Minibinder design against bacterial deazaflavin-dependent nitroreductase

The target is a bacterial deazaflavin-dependent nitroreductase.

Target sequence: MPKPPPPDSPFWKVFGVMTKLNTAAFRATRGKVGGRFGKADILLLHHVGAKSGKSRVAPLIYLPDGDDLVLVASKGGSDRHPGWFHNLRANPDTEVELRGERRRVHARVATDEERERYWPRLVAIYKPYDDYQGYTQRRIPLVVLEPRV

Starting binder sequence: SKFRKKYLLSLKLMVKIMKKDKIFDETYDNPIEYFLNLFFQYGGEGPGDDDDDDYEISEEEFKELVKKYLNQ

Co-folded model of the target and the binder:
């Protein structure tokens, strides 16, 4: 996959518009529109801005593992973590939406051992993760979303 | 519908910007796939790391981008 555009490109303004439209379609159709991407299933992650306190929603690829859901903080192979990763570390108890259902989850960073086991399964559903890891010296972290009471 | 019209305009606008800025090489011509890959990797956020990385634009600013890149 090509690298992301430069941060100052007007592309990102249009990207923001399209992102809001796609997210609205996902929520309005209960995941029938925007709920899959190739072999990958999509969830909406609720996260709270660590500085702003604003509620935000991130549409993300996930890997199910029993009752757990695994996320990849790839940001397309950027050298920096995505904002949602920082936000989850600050406020790890949150909710996700998938297939029209809301679930209460607790987020944690996967151990190195867990990452070694999950990475091949993640690449099997979304091959570009290997490309993204090759673009950066950052060891792209995984986030495990565990069910919470 | 207004939703569908804005989506199609946004897609045309994105493709035009990508070509003008030479982000998109001639052999890779799937702009929807490119957008969707970024959409899911960035979690609907812009290029920064900040929780204030909000790339919302006004309707007026969107119309100016359409005029600039699509001559509309």
């Amino acid at each position: 996959m090509p690298k992301p555009p430069p941060p100052d490109s007007p592309f990102w303004k249009v990207f923001g518009v399209m992102t809001k439209l796609n997210t609205a379609a996902f929520r309005a159709t209960r995941g029938k529109v925007g709920g899959r991407f190739g072999k990958a299933d999509i969830l909406l992650l609720h996260h709270v801005g660590a500085k702003s306190g604003k509620s935000r929603v991130a549409p993300l690829i996930y890997l199910p593992d029993g009752d757990d859901l695994v996320l990849v903080a790839s940001k397309g192979g950027s050298d920096r973590h995505p904002g949602w990763f920082h936000n989850l570390r600050a406020n790890p108890d949150t909710e996700v939406e998938l297939r029209g259902e809301r679930r209460r989850v607790h987020a944690r960073v996967a151990t190195d051992e867990e990452r070694e086991r999950y990475w091949p399964r993640l690449v099997a559903i979304y091959k570009p993760y290997d490309d993204y890891q090759g673009y950066t010296q950052r060891r792209i972290p995984l986030v495990v979303l565990e069910p919470r009471v | 519908s207004k939703f569908r019209k804005k989506y199609l305009l946004s897609l045309k606008l994105m493709v035009k910007i990508m070509k003008k800025d030479k982000i998109f090489d001639e052999t890779y011509d799937n702009p929807i796939e490119y957008f969707l890959n970024l959409f899911f990797q960035y979690g609907g956020e812009g290029p920064g790391d900040d929780d204030d990385d909000d790339y919302e634009i006004s309707e007026e600013e969107f119309k100016e981008l359409v005029k600039k890149y699509l001559n509309q």

All structures and binding effects here are computed, and would need confirming by experiment.

1. The first trial makes the replacements F39I and D52E in the starting binder. Phe39, in helix 2, rests against target Thr19, Asn22 and Pro59, while loop residue Asp52 grazes target Ser52 and Arg56. Predicted affinity is higher, and this becomes the best design so far. Ile39 sits against target Phe15 and Pro59, Glu52 stays peripheral, and binder Met14 gains target Val14 and Phe15. The smaller side chain may let its neighbours settle closer, though neither replacement is tested alone.

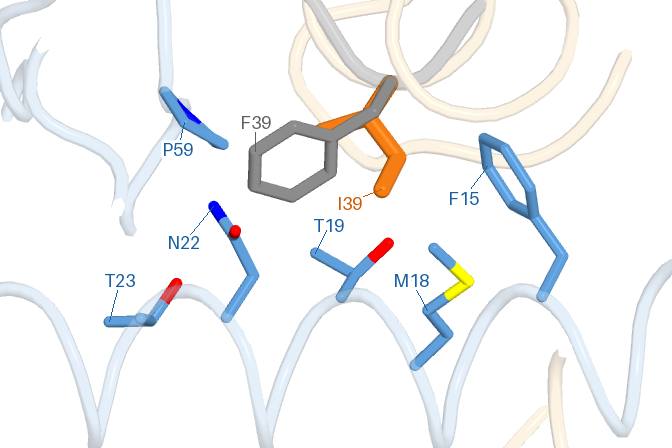
F39I, with the old side chain in gray, the new one in orange, and target residues including Phe15, Thr19, Asn22 and Pro59 in blue. Dashes in these pictures mark polar contacts in a single prediction; the description keeps to bonds found in a majority of the models.

2. F35Y and F62V alter Phe35 in helix 2, which touches target Phe11, and Phe62 in helix 3, which touches target Val17. The result is a far poorer predicted binder and is dropped. Tyr35 shifts to target Phe15 and Met18, hydrogen bonding to the Met18 backbone and Asn22, while Val62 has no stable contact. The new bonds probably do not repay the lost hydrophobic packing.

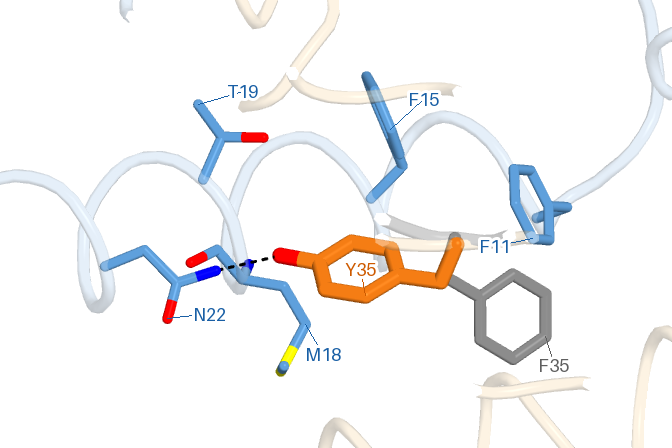
F35Y beside target Phe11, Phe15, Met18 and Asn22.

3. This trial combines I23T, N37D and L38M. Loop residue Ile23 touches target Pro5. In helix 2, Asn37 meets target Met1 and Phe37 and hydrogen bonds to Tyr126 and Tyr132, while binder Leu38 lies against target Phe11 and Phe15. The combination is predicted to improve binding, and all three replacements are carried forward. Thr23 adds target Pro4, Asp37 keeps the tyrosine bonds, and Met38 extends to target Met1 and Trp12. A carboxylate may accept those bonds more strongly, and flexible methionine may fit the aromatic patch better, but their contributions cannot be separated.

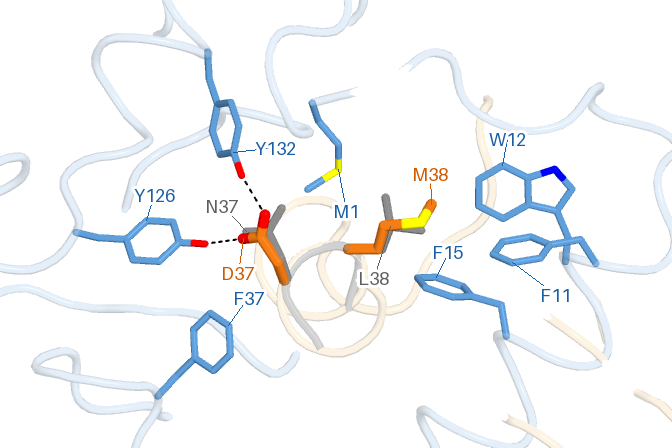
N37D and L38M among target Met1, Phe11, Trp12, Phe15, Tyr126 and Tyr132.

4. Y7F removes a hydroxyl from helix 1, where Tyr7 touches target Met18 and Leu21, and F24Y adds one to a loop residue with no lasting target contact. The design underperforms the best design so far in silico and is set aside. Phe7 keeps the same partners and Tyr24 finds none, so the replaced residues' contacts do not explain the result. Elsewhere, binder Met14 loses target Val14 and Phe15, which may reflect a shift in helix 1.

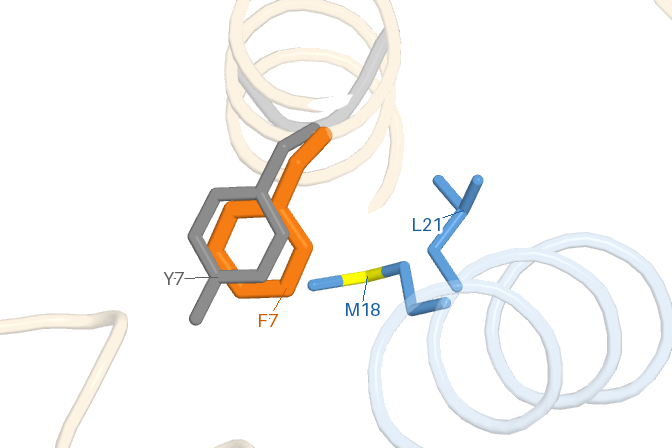
Y7F next to target Met18 and Leu21.

5. Y7F is now paired with M18A and G46P. Tyr7 lies on target Met18 and Leu21, the binder's own Met18 in helix 1 spans target Pro5 and Phe11, and loop residue Gly46 brushes target Trp12 and Lys75. Predicted affinity is much lower, so none is kept. Phe7 holds its contacts and Pro46 leans on target Trp12, but Ala18 reaches only target Phe11. Shortening the methionine plausibly leaves a hydrophobic gap, although the trial does not isolate it.

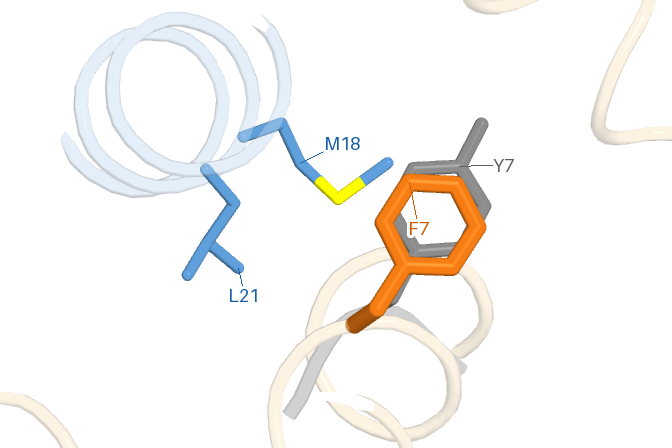
Binder replacement Y7F with target Met18 and Leu21.

6. Y7F and G46P, at the same sites by target Met18 and Trp12 respectively, are joined by F40V. Phe40, in helix 2, nestles among target Phe37, Ile42, Pro59 and Ile61. This set is predicted to impair binding and is discarded. Val40 retains only target Ile42 and Ile61, Phe7 only target Met18, and Pro46 meets target Trp12 and Phe15. Valine is probably too short to fill the space the ring occupies.

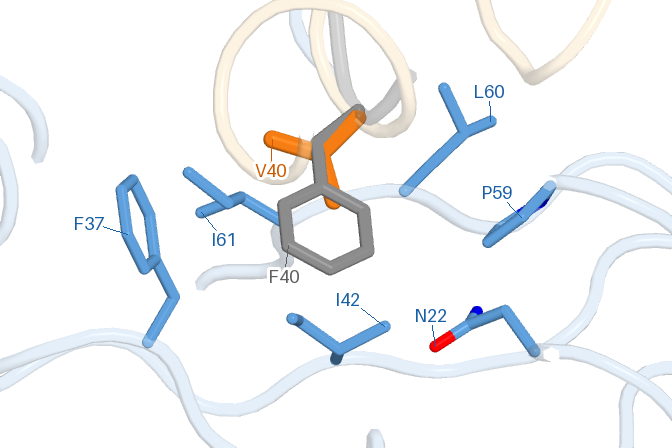
F40V amid target Phe37, Ile42, Pro59 and Ile61.

7. The replacements are M14H, Y28S and E33Y. Met14, in helix 1, fits against target Phe11, Val14, Phe15 and Met18. Loop residue Tyr28 has no stable contact, and Glu33 in helix 2 skims target Phe37. The variant underperforms by a wide margin in silico and is not kept. His14 holds only target Phe11, and Ser28 stays unengaged. Tyr33 packs against target Phe37 and hydrogen bonds to Tyr126, but putting polar histidine in a hydrophobic patch likely outweighs that gain.

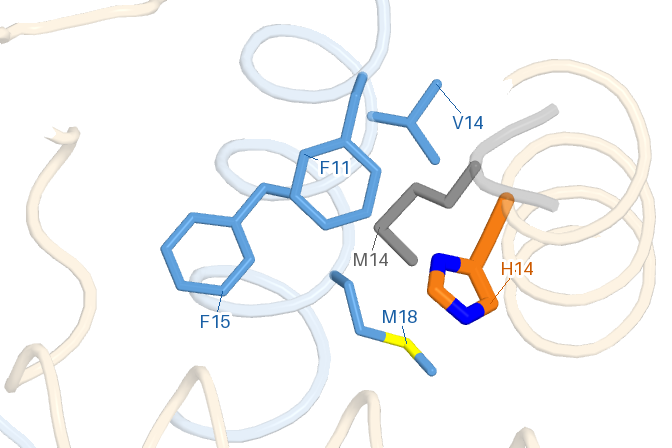
M14H facing target Phe11, Val14, Phe15 and Met18.

8. Y7F and S10A both fall in helix 1. Tyr7 contacts target Met18 and Leu21, while Ser10 lightly touches target Val14, Val17 and Leu21. Predicted affinity is about the same, and the best design so far stands. Phe7 rests on target Met18, and Ala10 only grazes target Val14 and Met18. Neither hydroxyl appears essential, though the two replacements could offset each other.

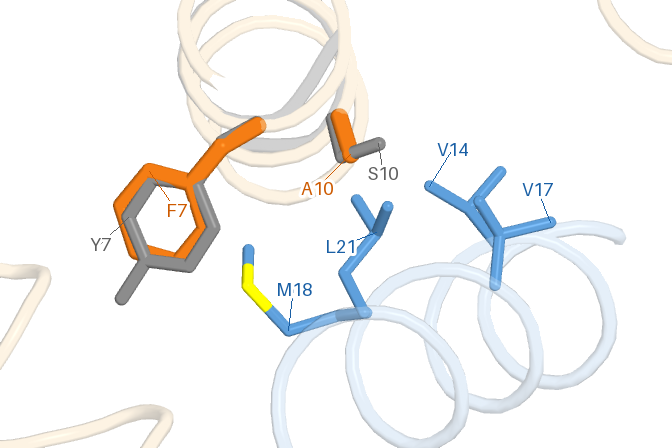
Y7F and S10A along target Val14, Val17, Met18 and Leu21.

9. Next come D37P, G46S and E56V. Asp37 hydrogen bonds to target Tyr126 and Tyr132 and touches Met1 and Phe37. In the binder's long loop, Gly46 brushes target Trp12 and Lys75, and Glu56 forms a salt bridge with target Lys20. This is a poorer predicted binder and is dropped. Pro37 keeps only target Phe37, Val56 scarcely reaches target Lys20, and Ser46 meets target Trp12. The lost polar interactions are a likely cause, and proline may also strain helix 2.

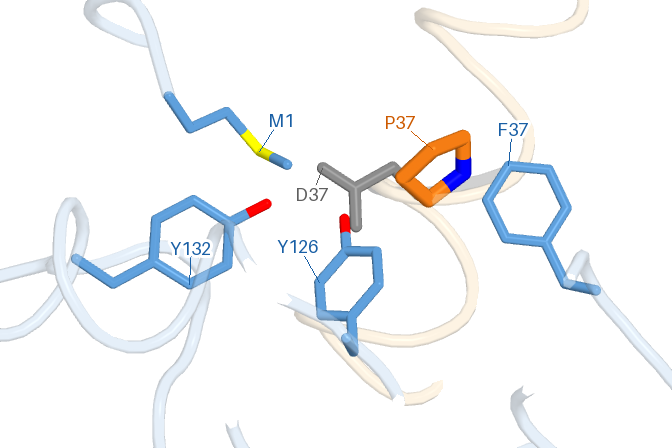
D37P with target Met1, Phe37, Tyr126 and Tyr132.

10. This trial makes F40M, G44I and Y69I. Phe40 occupies the site formed by target Phe37, Ile42, Pro59 and Ile61. Loop residue Gly44 skims target Phe15, Thr19 and Pro59, and Tyr69 in helix 3 touches target Pro10. Predicted affinity is far lower, and the replacements are discarded. Met40 trades target Pro59 for Tyr126, Ile69 loses contact, and Ile44 presses on target Thr19, Val57, Ala58 and Pro59. Added contact need not help: a branched side chain may distort a loop that relies on glycine, although losing either aromatic ring could also matter.

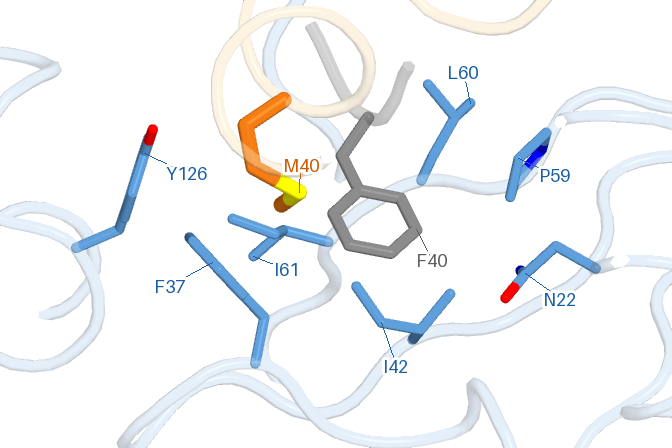
F40M surrounded by target Phe37, Ile42, Pro59, Ile61 and Tyr126.

11. S10N, F40Y and Q41P are made together. Ser10 lies loosely by target Val14, Val17 and Leu21, and Phe40 fills its hydrophobic site. Gln41, in helix 2, touches target Met1, Lys75, Gly76 and Tyr132, hydrogen bonds to Ser74 and pairs backbones with Lys75. The set is predicted to impair binding severely and is not adopted. Asn10 bonds to the backbone of target Val14, and Tyr40 keeps the ring's partners. Pro41 bonds through its backbone to target Ser74 and Lys75 but no longer packs against Met1, Lys75 or Gly76. Losing the glutamine side chain and burying a hydroxyl may both be costly.

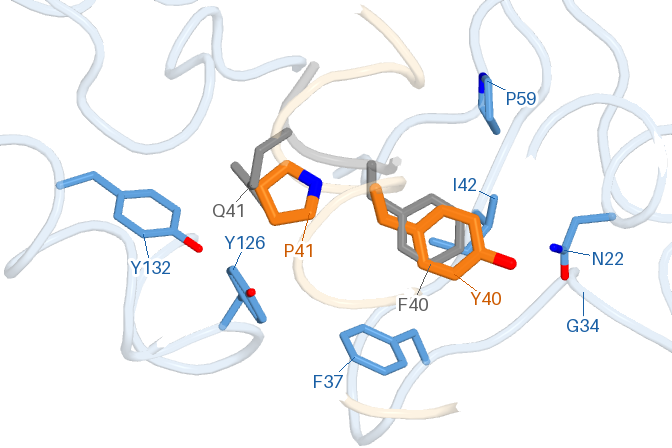
Q41P and F40Y near target Phe37, Ile42, Pro59, Tyr126 and Tyr132.

12. F24Y and G46P change two loop residues: Phe24, which has no lasting contact, and Gly46, at the edge of target Trp12 and Lys75. The design performs about equally in silico, so the best design so far is unchanged. Tyr24 remains free and Pro46 rests on target Trp12. Nearby, binder Glu45 exchanges its hydrogen bonds to the backbone of target Gly83 and Trp84 for a salt bridge with Arg56. The loop seems to accommodate proline without net benefit.

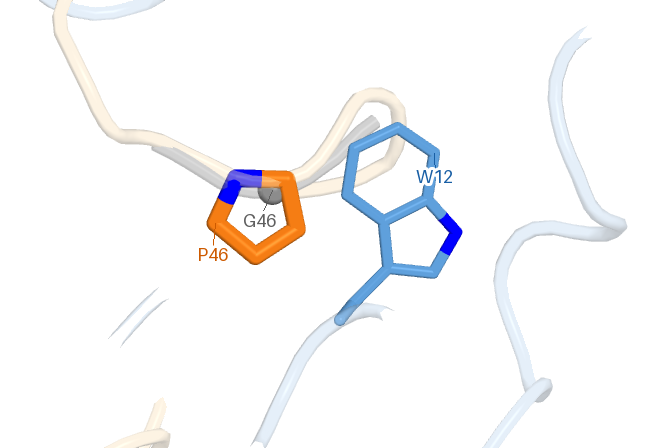
G46P beside target Trp12.

13. Y7F is combined with I32Y. Tyr7 lies against target Met18 and Leu21, whereas Ile32 in helix 2 makes no stable target contact. A poorer predicted binder results, and it is set aside. Phe7 keeps its partners and Tyr32 just reaches target Asn22. These contacts offer little explanation, though losses elsewhere, such as binder Tyr42 leaving target Phe15, suggest a looser fit.

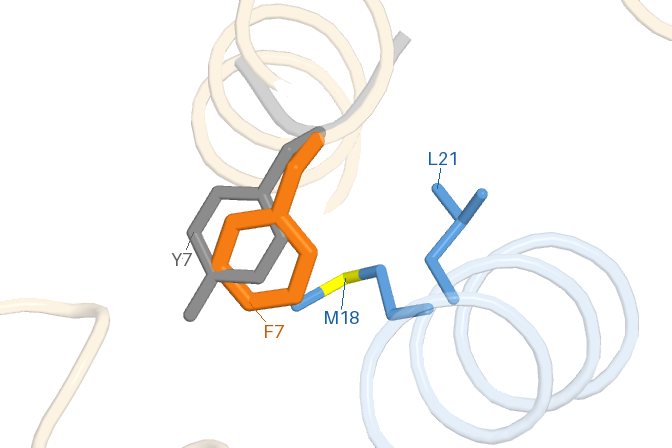
Y7F shown against target Met18 and Leu21.

14. F40V and G46P are tried with Tyr7 left in place. Phe40 contacts target Phe37, Ile42, Pro59 and Ile61, and Gly46 grazes target Trp12 and Lys75. Predicted affinity is lower, and the pair is dropped. Val40 again loses target Phe37 and Pro59, while Pro46 touches target Trp12. Since G46P is tolerated alongside F24Y in trial 12, the missing ring at position 40 is the likelier cause.

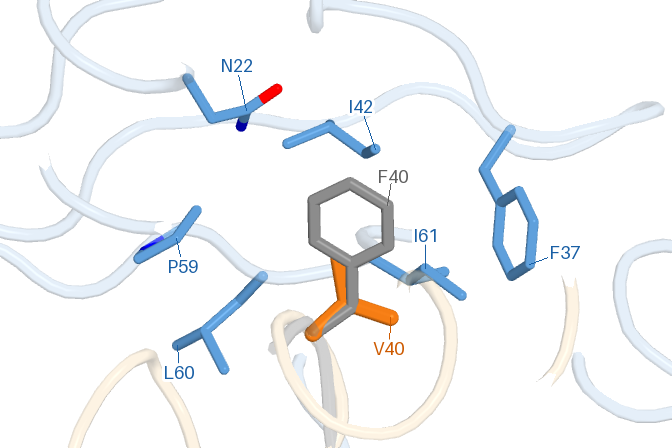
F40V with target Phe37, Ile42, Pro59 and Ile61 around it.

15. Y34I and I39T both lie in helix 2. Tyr34 has no persistent contact in the best design so far, while Ile39 touches target Phe15, Met18, Thr19 and Pro59. The variant underperforms in silico and is not kept. Ile34 picks up target Pro2, but Thr39 holds only target Phe15 and Pro59. A smaller, polar side chain probably covers this largely nonpolar surface less well, though Y34I may contribute.

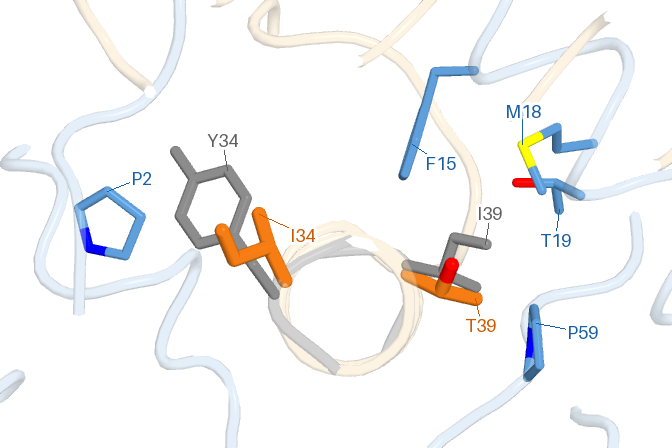
I39T and Y34I with target Pro2, Phe15, Met18, Thr19 and Pro59.

16. D25Q alters loop residue Asp25, which touches target Pro2, and F40Y adds a hydroxyl to the ring lying among target Phe37, Ile42, Pro59 and Ile61. Together they are predicted to impair binding, and neither is retained. Gln25 loses its contact and Tyr40 keeps the same neighbours, while binder Met14 loses target Phe15 and Met18. As in trial 11, a hydroxyl may suit this site poorly, but its effect is not isolated.

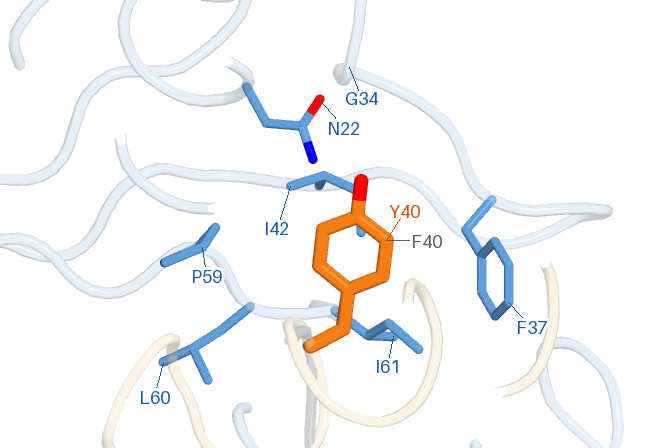
F40Y among target Asn22, Phe37, Ile42, Pro59 and Ile61.

17. G43K, D50N and I57M all fall in the binder's long loop. Gly43 skims target Val57 through Leu60 and Trp84, binder Asp50 has no stable contact, and Ile57 touches target Lys13. This is a much poorer predicted binder and is discarded. Lys43 lies against target Thr19, Ala58 and Pro59, Asn50 stays free, and Met57 adds target Val14 and Val17. Binder Lys6, Met18 and Thr23 lose contacts, which suggests that a long, charged side chain in place of glycine may push the binder out of position.

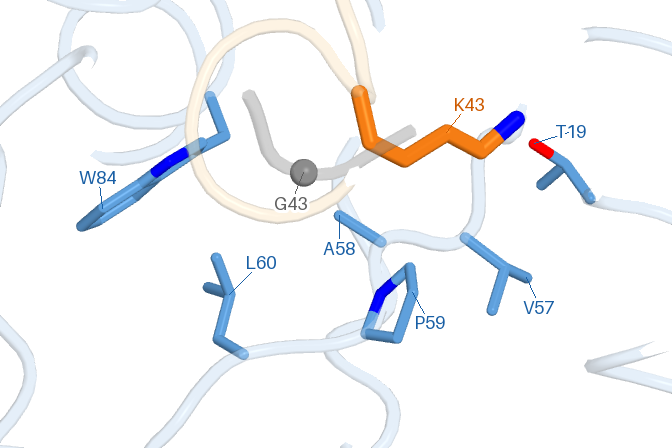
G43K near target Thr19, Val57, Ala58, Pro59 and Trp84.

The best design overall comes from trial 3. It carries I23T, N37D, L38M, F39I and D52E, its predicted affinity is far higher than the starting binder's, and its interface is modelled with confidence.

Final binder sequence: SKFRKKYLLSLKLMVKIMKKDKTFDETYDNPIEYFLDMIFQYGGEGPGDDDEDDYEISEEEFKELVKKYLNQ

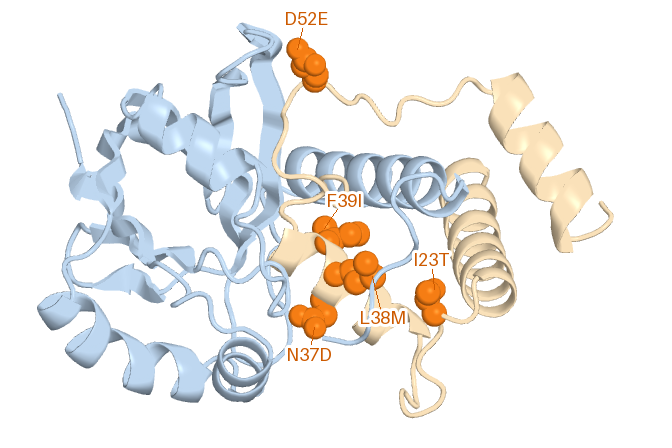
The final complex, with the target in pale blue, the binder in pale orange and the side chains that differ from the start as orange spheres.

The predictions favor a binder that covers the target's helical face at Phe11, Val14, Phe15 and Met18 with hydrophobic side chains, here binder Met14, Met18, Phe35, Met38 and Ile39. They also favor phenylalanine at binder position 40, against target Phe37, Ile42, Pro59 and Ile61. Around this core, the preferred design has a hydrogen bond acceptor at position 37 for target Tyr126 and Tyr132, and glutamine at 41 for target Ser74 and Lys75. Acidic binder residues Asp49, Glu56 and Glu61 pair with target Arg80, Lys20 and Lys13 respectively.

The changes to avoid are inferred from combined replacements. The predictions disfavor designs with polar residues at binder positions 14 or 39, alanine at 18, tyrosine at 35 together with valine at 62, or valine, methionine or tyrosine at 40. The same holds for proline at 37 or 41 and for bulky side chains in place of Gly43 or Gly44. Overall, they favor preserving the hydrophobic core and its polar anchors over adding contacts at the edges.